The target is a bacterial MmcQ/YjbR family DNA-binding protein.

Target sequence: MTFDEVRQIVLAWRGVEEGTSYGTPALKVRRKILARLREDGDTLVVKGVGPDERAWLIESEPDVYYVTDHYVGWPIVLVRLSAASPDAVTNLLRREWEAIVPAKWREAGDAS

Starting nanobody, numbered sequentially along the chain: QVQLQESGGGLVQAGDSLRLSCTTSGSGIRVYDMGWFRQAPGEEREFGASIKRSGKTHYADSVKGRFTISRDNAKNTVYLQMNSLKAEDTAVYYCAAHITPLVTGSPGRLYWGQGTQVTVSS

Modelled complex:
Amino acid sequence: MTFDEVRQIVLAWRGVEEGTSYGTPALKVRRKILARLREDGDTLVVKGVGPDERAWLIESEPDVYYVTDHYVGWPIVLVRLSAASPDAVTNLLRREWEAIVPAKWREAGDAS
Amino acid sequence: QVQLQESGGGLVQAGDSLRLSCTTSGSGIRVYDMGWFRQAPGEEREFGASIKRSGKTHYADSVKGRFTISRDNAKNTVYLQMNSLKAEDTAVYYCAAHITPLVTGSPGRLYWGQGTQVTVSS
């Protein structure tokens, strides 16, 4: 998938806005980073992924997931969007969105 | 939430074999990718092996060729056959279950067993 596809999916979620972070595109909710595109234009910085789950993802799909030394101490996984499935990326981002937003935003059937 | 119970750990000699079992309760294992992590004293927990719902397996380099993961969905059990054990295989072994949700708002998680001790002496 591409970052444009990520953007189209995630901007539909309540409170999500586009901005920049460290000079590259970022998606934000309640002024918190939900996702950021790296300078290579293909790697998405995804939050809310602890070290054990990150190890699982990397070992299971090393062409999709990785981490660098800069990120290893943080609950972050790096995702190669060109190799990633849309469902996998959407699920990880939805999980982080739910961790950021109020519980009432997560209720079904409320368009406001 | 799935609950996981490991068994089959113990004290063995270097070069021996040992088979670990992990039985689930709640949901059956057919909906999970299953795996094993291990943690030596004073070390971080590390990935050992995984087996997908499809039966596809993945191994850490340190155990590849010596360990075999398998699953029996009818018994809700995953196994780790450990051959040619070395002193460096001494660790607590944790069963793990992972599912990527198919429905928005139902995020994936790693679920953990309590661990079983494996000690390999010279």
């Amino acid at each position: 998938m591409t970052f444009d596809e990520v953007r189209q999916i995630v901007l539909a979620w309540r409170g999500v806005e586009e901005g920049t972070s460290y000079g590259t595109p970022a998606l934000k909710v309640r002024r918190k980073i939900l996702a950021r595109l790296r300078e290579d234009g293909d790697t998405l910085v995804v939050k809310g992924v602890g070290p054990d789950e990150r190890a699982w993802l990397i070992e299971s799909e090393p062409d999709v997931y990785y981490v660098t030394d800069h990120y290893v101490g943080w609950p972050i996984v790096l995702v190669r969007l060109s190799a990633a499935s849309p469902d996998a990326v959407t699920n990880l981002l939805r999980r982080e969105w739910e961790a950021i937003v109020p519980a009432k935003w997560r209720e079904a059937g409320d368009a406001s | 939430q799935v609950q996981l119970q490991e068994s089959g750990g113990g004290l063995v000699q270097a070069g021996d074999s040992l088979r670990l079992s992990c039985t689930t309760s709640g949901s059956g294992i057919r909906v999970y990718d299953m795996g094993w992590f291990r943690q030596a004293p004073g070390e971080e927990r590390e990935f050992g092996a995984s087996i997908k719902r499809s039966g596809k397996t993945h191994y850490a380099d340190s155990v590849k060729g010596r360990f075999t993961i398998s699953r029996d969905n009818a018994k809700n059990t995953v196994y780790l056959q450990m051959n040619s054990l070395k002193a460096e295989d001494t660790a607590v072994y944790y069963c793990a279950a992972h599912i990527t949700p198919l429905v928005t708002g139902s995020p994936g998680r790693l679920y953990w067993g309590q661990g079983t001790q494996v000690t390999v002496s010279s």

Every structure here is computed, and every binding outcome is judged from those modelled interfaces rather than measured.

## Candidate 1: G108R

We begin in the binder's CDR3 with G108R, which leaves predicted binding about the same. The starting design has no reliably modelled pose, and the long, positive arginine finds no lasting partner on the target. The starting sequence remains our working design.

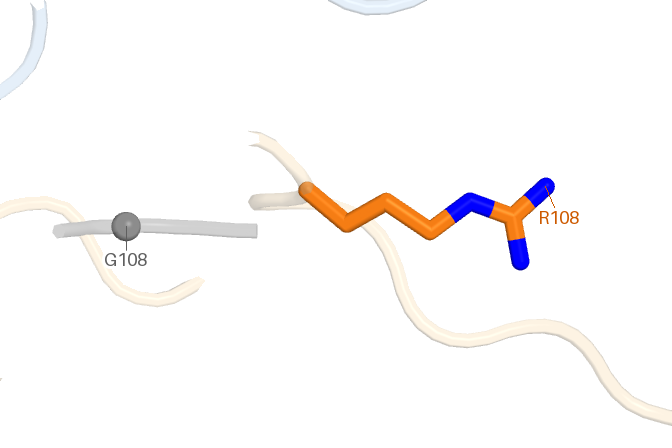
G108R, with the old binder overlaid on the new pose and no target residue near enough to draw; close-ups show old side chains in gray, new ones in orange and target residues in blue. The close-ups each come from a single predicted structure, whose polar contacts are dashed; the text follows the consensus of the predictions, so the two can differ.

## Candidate 2: L110Y

L110Y, also in CDR3, is predicted to bind worse. It trades a branched aliphatic side chain for a larger aromatic one, but neither version settles into a dependable pose, so contacts cannot tell us why. We keep the leucine.

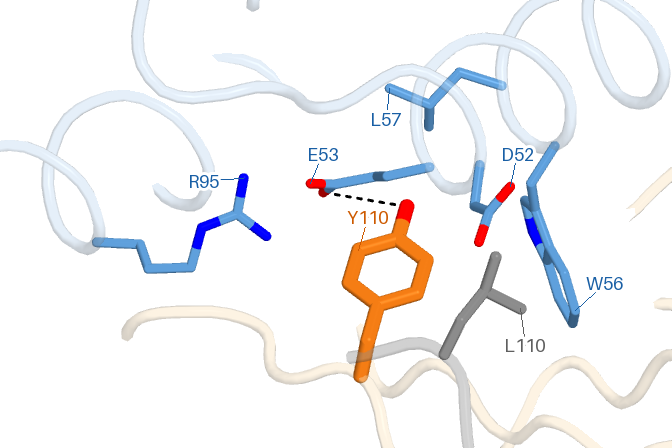
L110Y with target residues D52, E53, W56, L57 and R95.

## Candidate 3: D33S + G35N

Moving to CDR1, D33S + G35N gives a predicted loss. One mutation removes a negative charge, and the other adds a polar side chain where there was none. With the pose uncertain before and after, we cannot assign the loss to either, and we drop both.

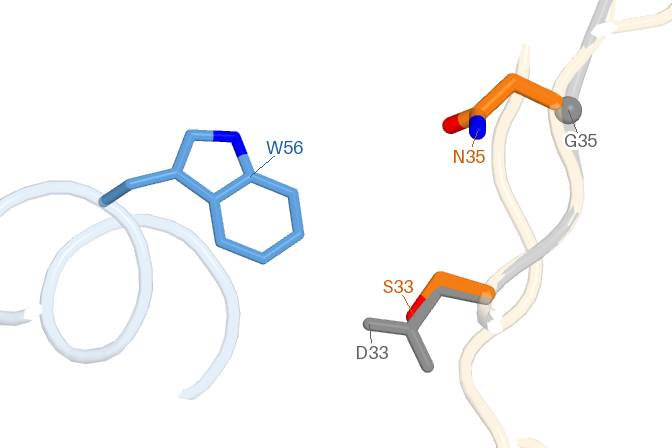
D33S + G35N near target W56, with the old binder overlaid on the new pose.

## Candidate 4: R30D + H58F

R30D + H58F is predicted to strengthen binding. We now have a pose to read: the binder's F58, in CDR2, rests against target E59 and S60 at the end of a helix. Binder D30 reverses a charge in CDR1 but makes no consistent contact. The ring may supply useful packing, or the charge may act from a distance; this pair cannot separate the two. It becomes the working design.

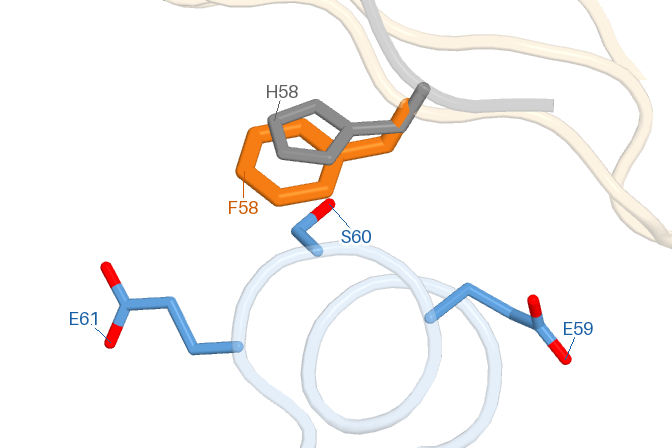
H58F with target residues E59, S60 and E61.

## Candidate 5: G108T

G108T brings a predicted gain. The CDR3 glycine had no stable contact, whereas the threonine hydrogen-bonds through its backbone to target R95. Glycine has those backbone atoms too, so a plausible reading is that the small, branched side chain restricts the loop to a useful shape. We carry T108 forward.

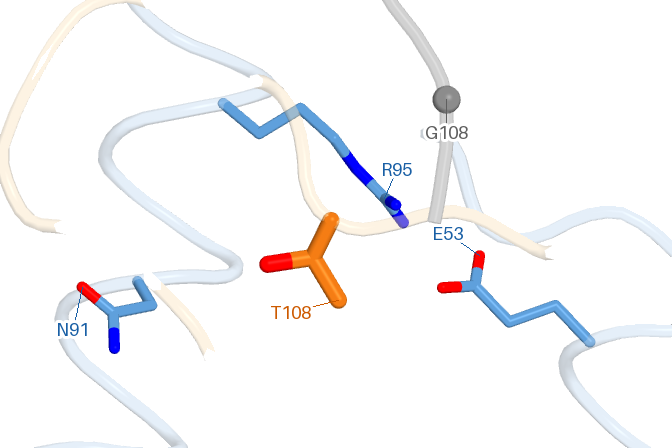
G108T with target E53, N91 and R95, the old binder overlaid on the new pose.

## Candidate 6: H98F + T108I

With H98F + T108I, both in CDR3, predicted binding is weaker. Binder F98 keeps the histidine's packing against target E53 and W56 and reaches L57, but it cannot hydrogen-bond to E53. Binder I108 retains the backbone bond to target R95 and adds packing against N91, L92 and R95, while binder K52 loses its packing with target E61.

The extra greasy surface apparently fails to repay what is lost, though neither mutation is isolated. We keep neither.

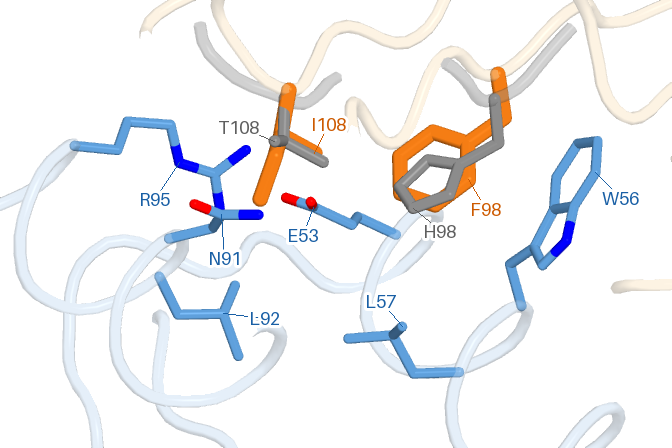
H98F + T108I with target E53, W56, L57, N91, L92 and R95.

## Candidate 7: R109P

R109P produces a large predicted loss. The CDR3 arginine only grazed target E53 and R95, and the proline actually sits more closely against them. But neighboring binder T108 loses its backbone bond to R95, and binder K52 again loses its packing with target E61. Proline's rigid ring may distort the loop, and the missing positive charge may also matter beside an acidic surface. R109 stays.

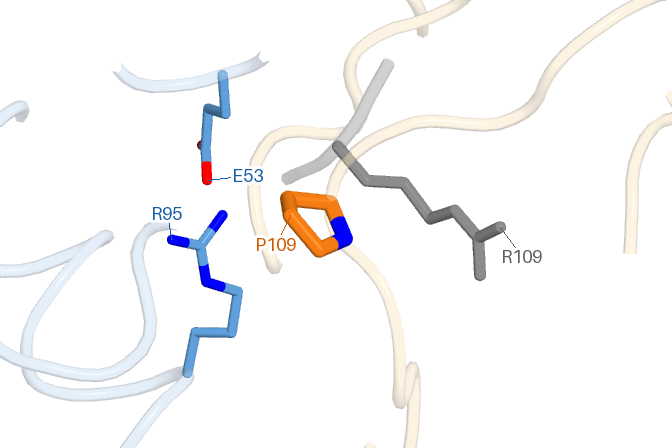
R109P with target residues E53 and R95.

## Candidate 8: K52Q + P101L

K52Q + P101L makes little difference to predicted binding. In CDR2, the lysine's salt bridge to target E61, a loop residue, gives way to a faint glutamine contact. In CDR3, leucine only brushes target N91, where proline was packed. Both contacts look poorer, so they don't explain the even result, though they may be dispensable here. The working design is unchanged.

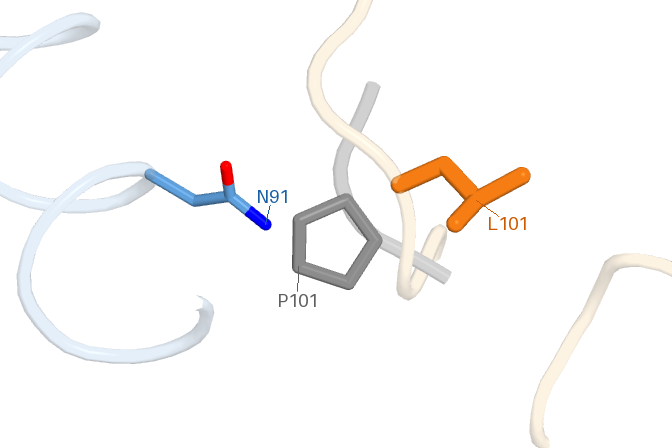
P101L with target residue N91.

## Candidate 9: A96L

A96L, at the base of CDR3, is computed to be unfavorable. The alanine lay just within reach of target W56, and leucine presses against that ring more fully. Meanwhile, binder P101 loses its packing with target N91. Perhaps the added bulk displaces the loop, improving one contact at another's expense. We stay with alanine.

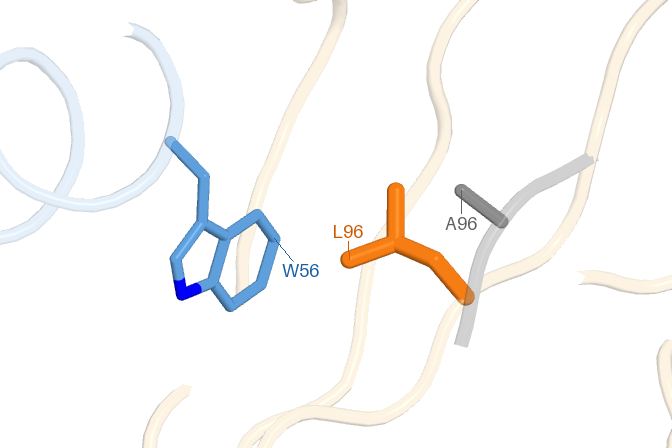
A96L with target residue W56.

## Candidate 10: F58H + V103A

F58H + V103A is predicted to bind better. Restored to CDR2, histidine packs against target E59 and S60 as phenylalanine did, and also hydrogen-bonds to the S60 backbone. In CDR3, A103 lightly meets target D87 and N91, where valine had no regular contact.

Other contacts shift too. The binder's framework R45 meets target D52, the backbone of binder P101 bonds to target N91, and binder T104 bonds to target D87, while binder T108 gives up its bond to target R95. A polar ring and a trimmed loop could each contribute. We adopt both, which also cautions us against crediting phenylalanine for candidate 4.

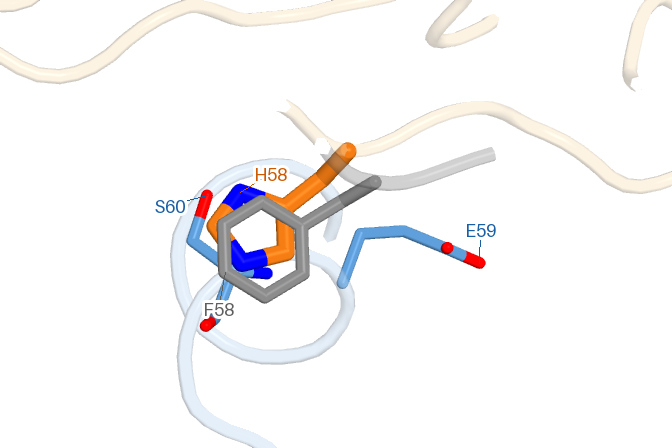
F58H with target residues E59 and S60.

## Candidate 11: P101D

P101D is predicted to weaken binding. The CDR3 proline offered target N91 both packing and a backbone hydrogen bond; aspartate hardly reaches it. Binder T100 bonds to N91 instead, binder T108 regains target R95, and binder L110 meets target D52. However, binder R45 lets go of D52, and binder T104 leaves target D87 and T90.

Since leucine was tolerated here in an earlier pair, the trouble may be the negative charge more than the missing proline. We retain P101.

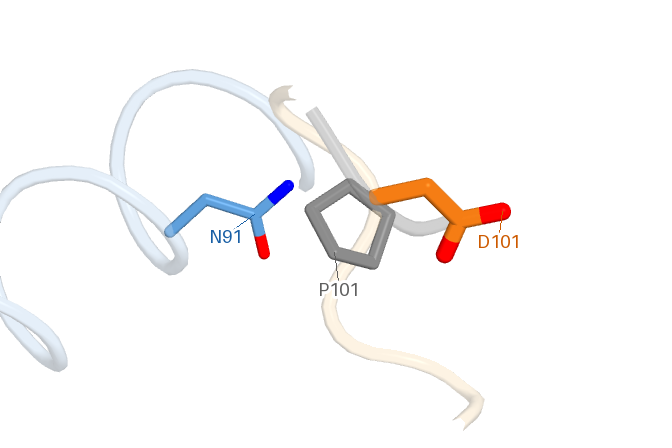
P101D with target residue N91.

## Candidate 12: G105R + L110G

For G105R + L110G, predicted binding is much weaker. In the working design's CDR3, the G105 backbone hydrogen-bonds to target N91 and R94, and L110 lies against target E53 and W56. The variant has no dependable pose at all. Arginine could crowd a close backbone approach beside the positive R94, while glycine strips away the leucine's packing. Either could be responsible, and we discard both.

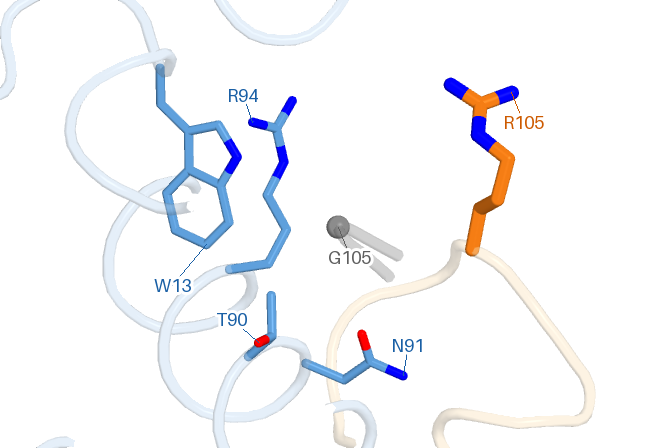
G105R with target W13, T90, N91 and R94, the variant overlaid on the earlier design's pose.

## Candidate 13: Y32K

Back in CDR1, Y32K gives a large predicted gain. Neither tyrosine nor lysine holds a steady contact with the target, so the effect appears indirect. Binder D33 now leans on target W56, binder S50 hydrogen-bonds to that same tryptophan, and the backbone of binder T108 bonds to target N91. In exchange, binder H58 loses its packing with target E59, binder H98 its packing with target E53, and binder P101 its bond to N91.

The lysine may reseat CDR1, or its charge may suit the acidic helix around W56, but the contacts don't settle this. It joins the working design.

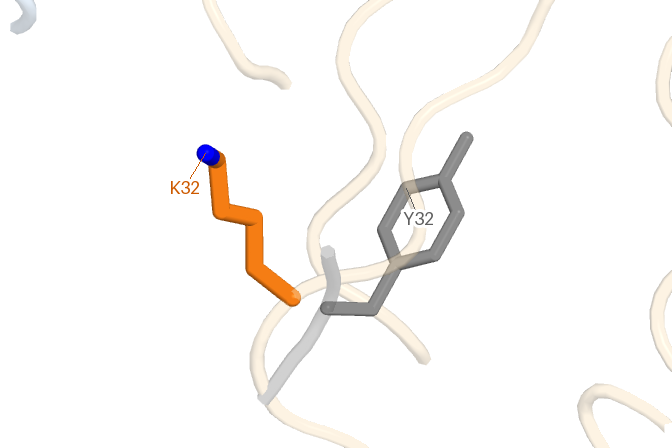
Y32K, with no target residue near enough to draw.

## Candidate 14: R109Q + L110Y

R109Q + L110Y, in CDR3, is computed to be strongly unfavorable. Glutamine still lies along target R95, but being neutral it cannot keep the arginine's salt bridge to target E98. Tyrosine keeps the leucine's contact with target E53 and loses W56. Binder H58 regains target E59, evidently without making up the difference. Both positions have shown predicted losses when mutated alone, so both may contribute. We leave them as they were.

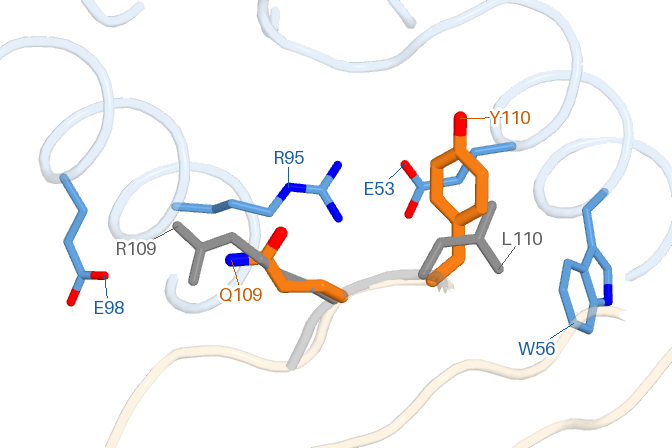
R109Q + L110Y with target E53, W56, R95 and E98.

## Candidate 15: H98Y

H98Y is computed to be roughly neutral. Like the CDR3 histidine, tyrosine hydrogen-bonds to target E53 and contacts W56, and it adds packing with E53. Binder H58 picks up target E59 as binder D33 slips off W56. Set beside the phenylalanine in candidate 6, this suggests that a ring able to donate a hydrogen bond suits the site. We keep histidine.

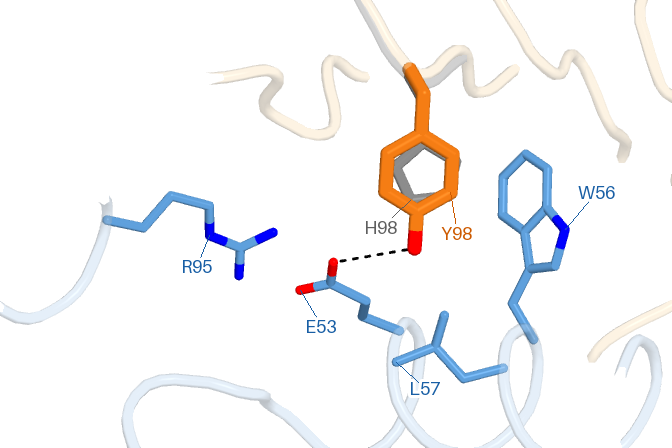
H98Y with target E53, W56, L57 and R95.

## Candidate 16: M34F

Predicted binding hardly moves with M34F. Both side chains at this CDR1 position only skim target W56. This residue usually points into a nanobody's core, which may explain why a different hydrophobic group offers the target nothing new. Methionine stays.

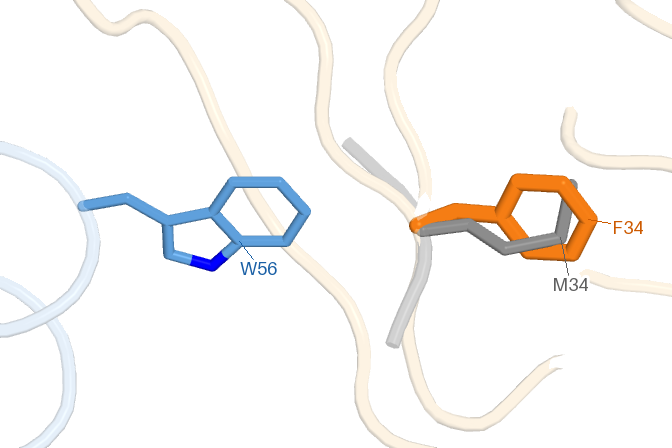
M34F with target residue W56.

## Candidate 17: S50E + L110A

S50E + L110A is predicted to bind far worse. The binder adopts a different pose. In CDR2, E50 still touches target W56 but loses serine's hydrogen bond and brings a negative charge close to target E59. In CDR3, A110 gives up the leucine's packing with target E53 and W56, and its backbone bonds to S60 instead. Repulsion and lost packing are both plausible causes, and neither mutation is kept.

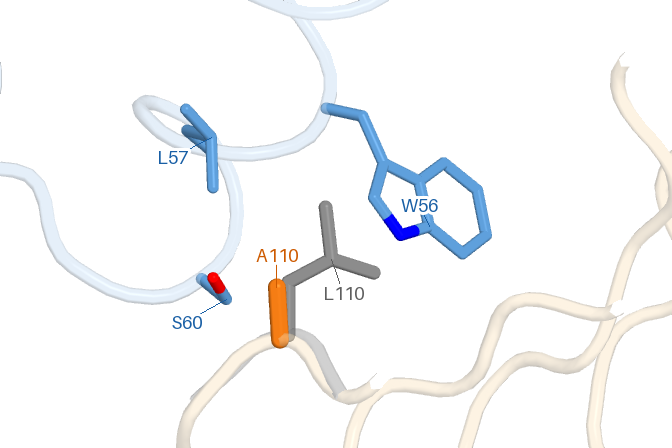
L110A with target W56, L57 and S60, the old binder overlaid on the new pose.

## Candidate 18: S50A

S50A leaves predicted binding essentially level. The CDR2 alanine preserves packing with target W56 without the serine's hydrogen bond, so that bond seems expendable. Any harm from glutamate here would then more likely come from its size or charge. We retain serine.

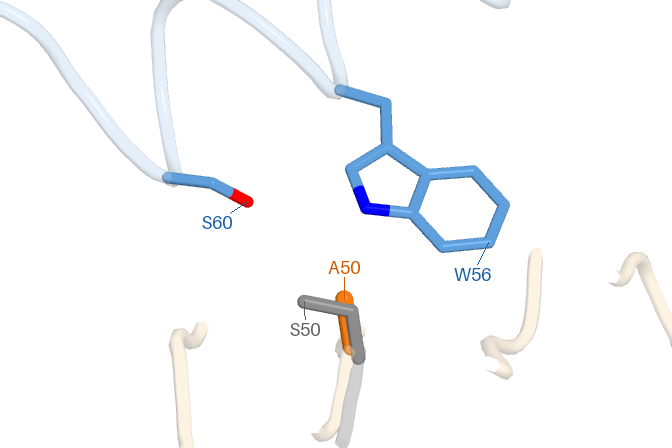
S50A with target residues W56 and S60.

## What the predictions favor

The best design overall is candidate 13, carrying R30D + Y32K + V103A + G108T, with position 58 back at histidine. It has a confidently modelled interface and is predicted to bind far better than the start.

Final sequence: QVQLQESGGGLVQAGDSLRLSCTTSGSGIDVKDMGWFRQAPGEEREFGASIKRSGKTHYADSVKGRFTISRDNAKNTVYLQMNSLKAEDTAVYYCAAHITPLATGSPTRLYWGQGTQVTVSS

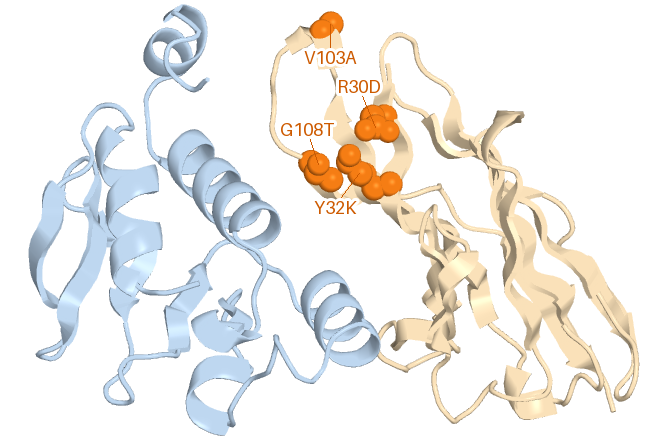
The final complex, with the target pale blue, the binder pale orange and side chains that differ from the start as orange spheres.

The predictions favor a binder that surrounds target W56. Binder F37, F47 and L110 provide hydrophobic packing there, joined by D33, H98 and small residues at 50 and 96. Target D52 meets binder F37 and W112.

Around that center, they favor positive side chains facing the target's acids: binder R45 with D52, R109 with E98 and, perhaps less critically, K52 with E61. Polar rings fit at binder 98, bonding to target E53, and at 58, bonding to the target's S60 backbone. Along the target helix bearing N91, R94 and R95, CDR3 supplies packing from P107 and a backbone bond from T108. Lysine is favored at binder 32 despite making no steady contact.

They disfavor extra bulk at binder 96, aspartate at 101 and proline at 109. Every candidate replacing L110 shows a predicted loss. Arginine at 105 and glutamate at 50 also deserve caution, though each was tried only alongside a mutation of that leucine.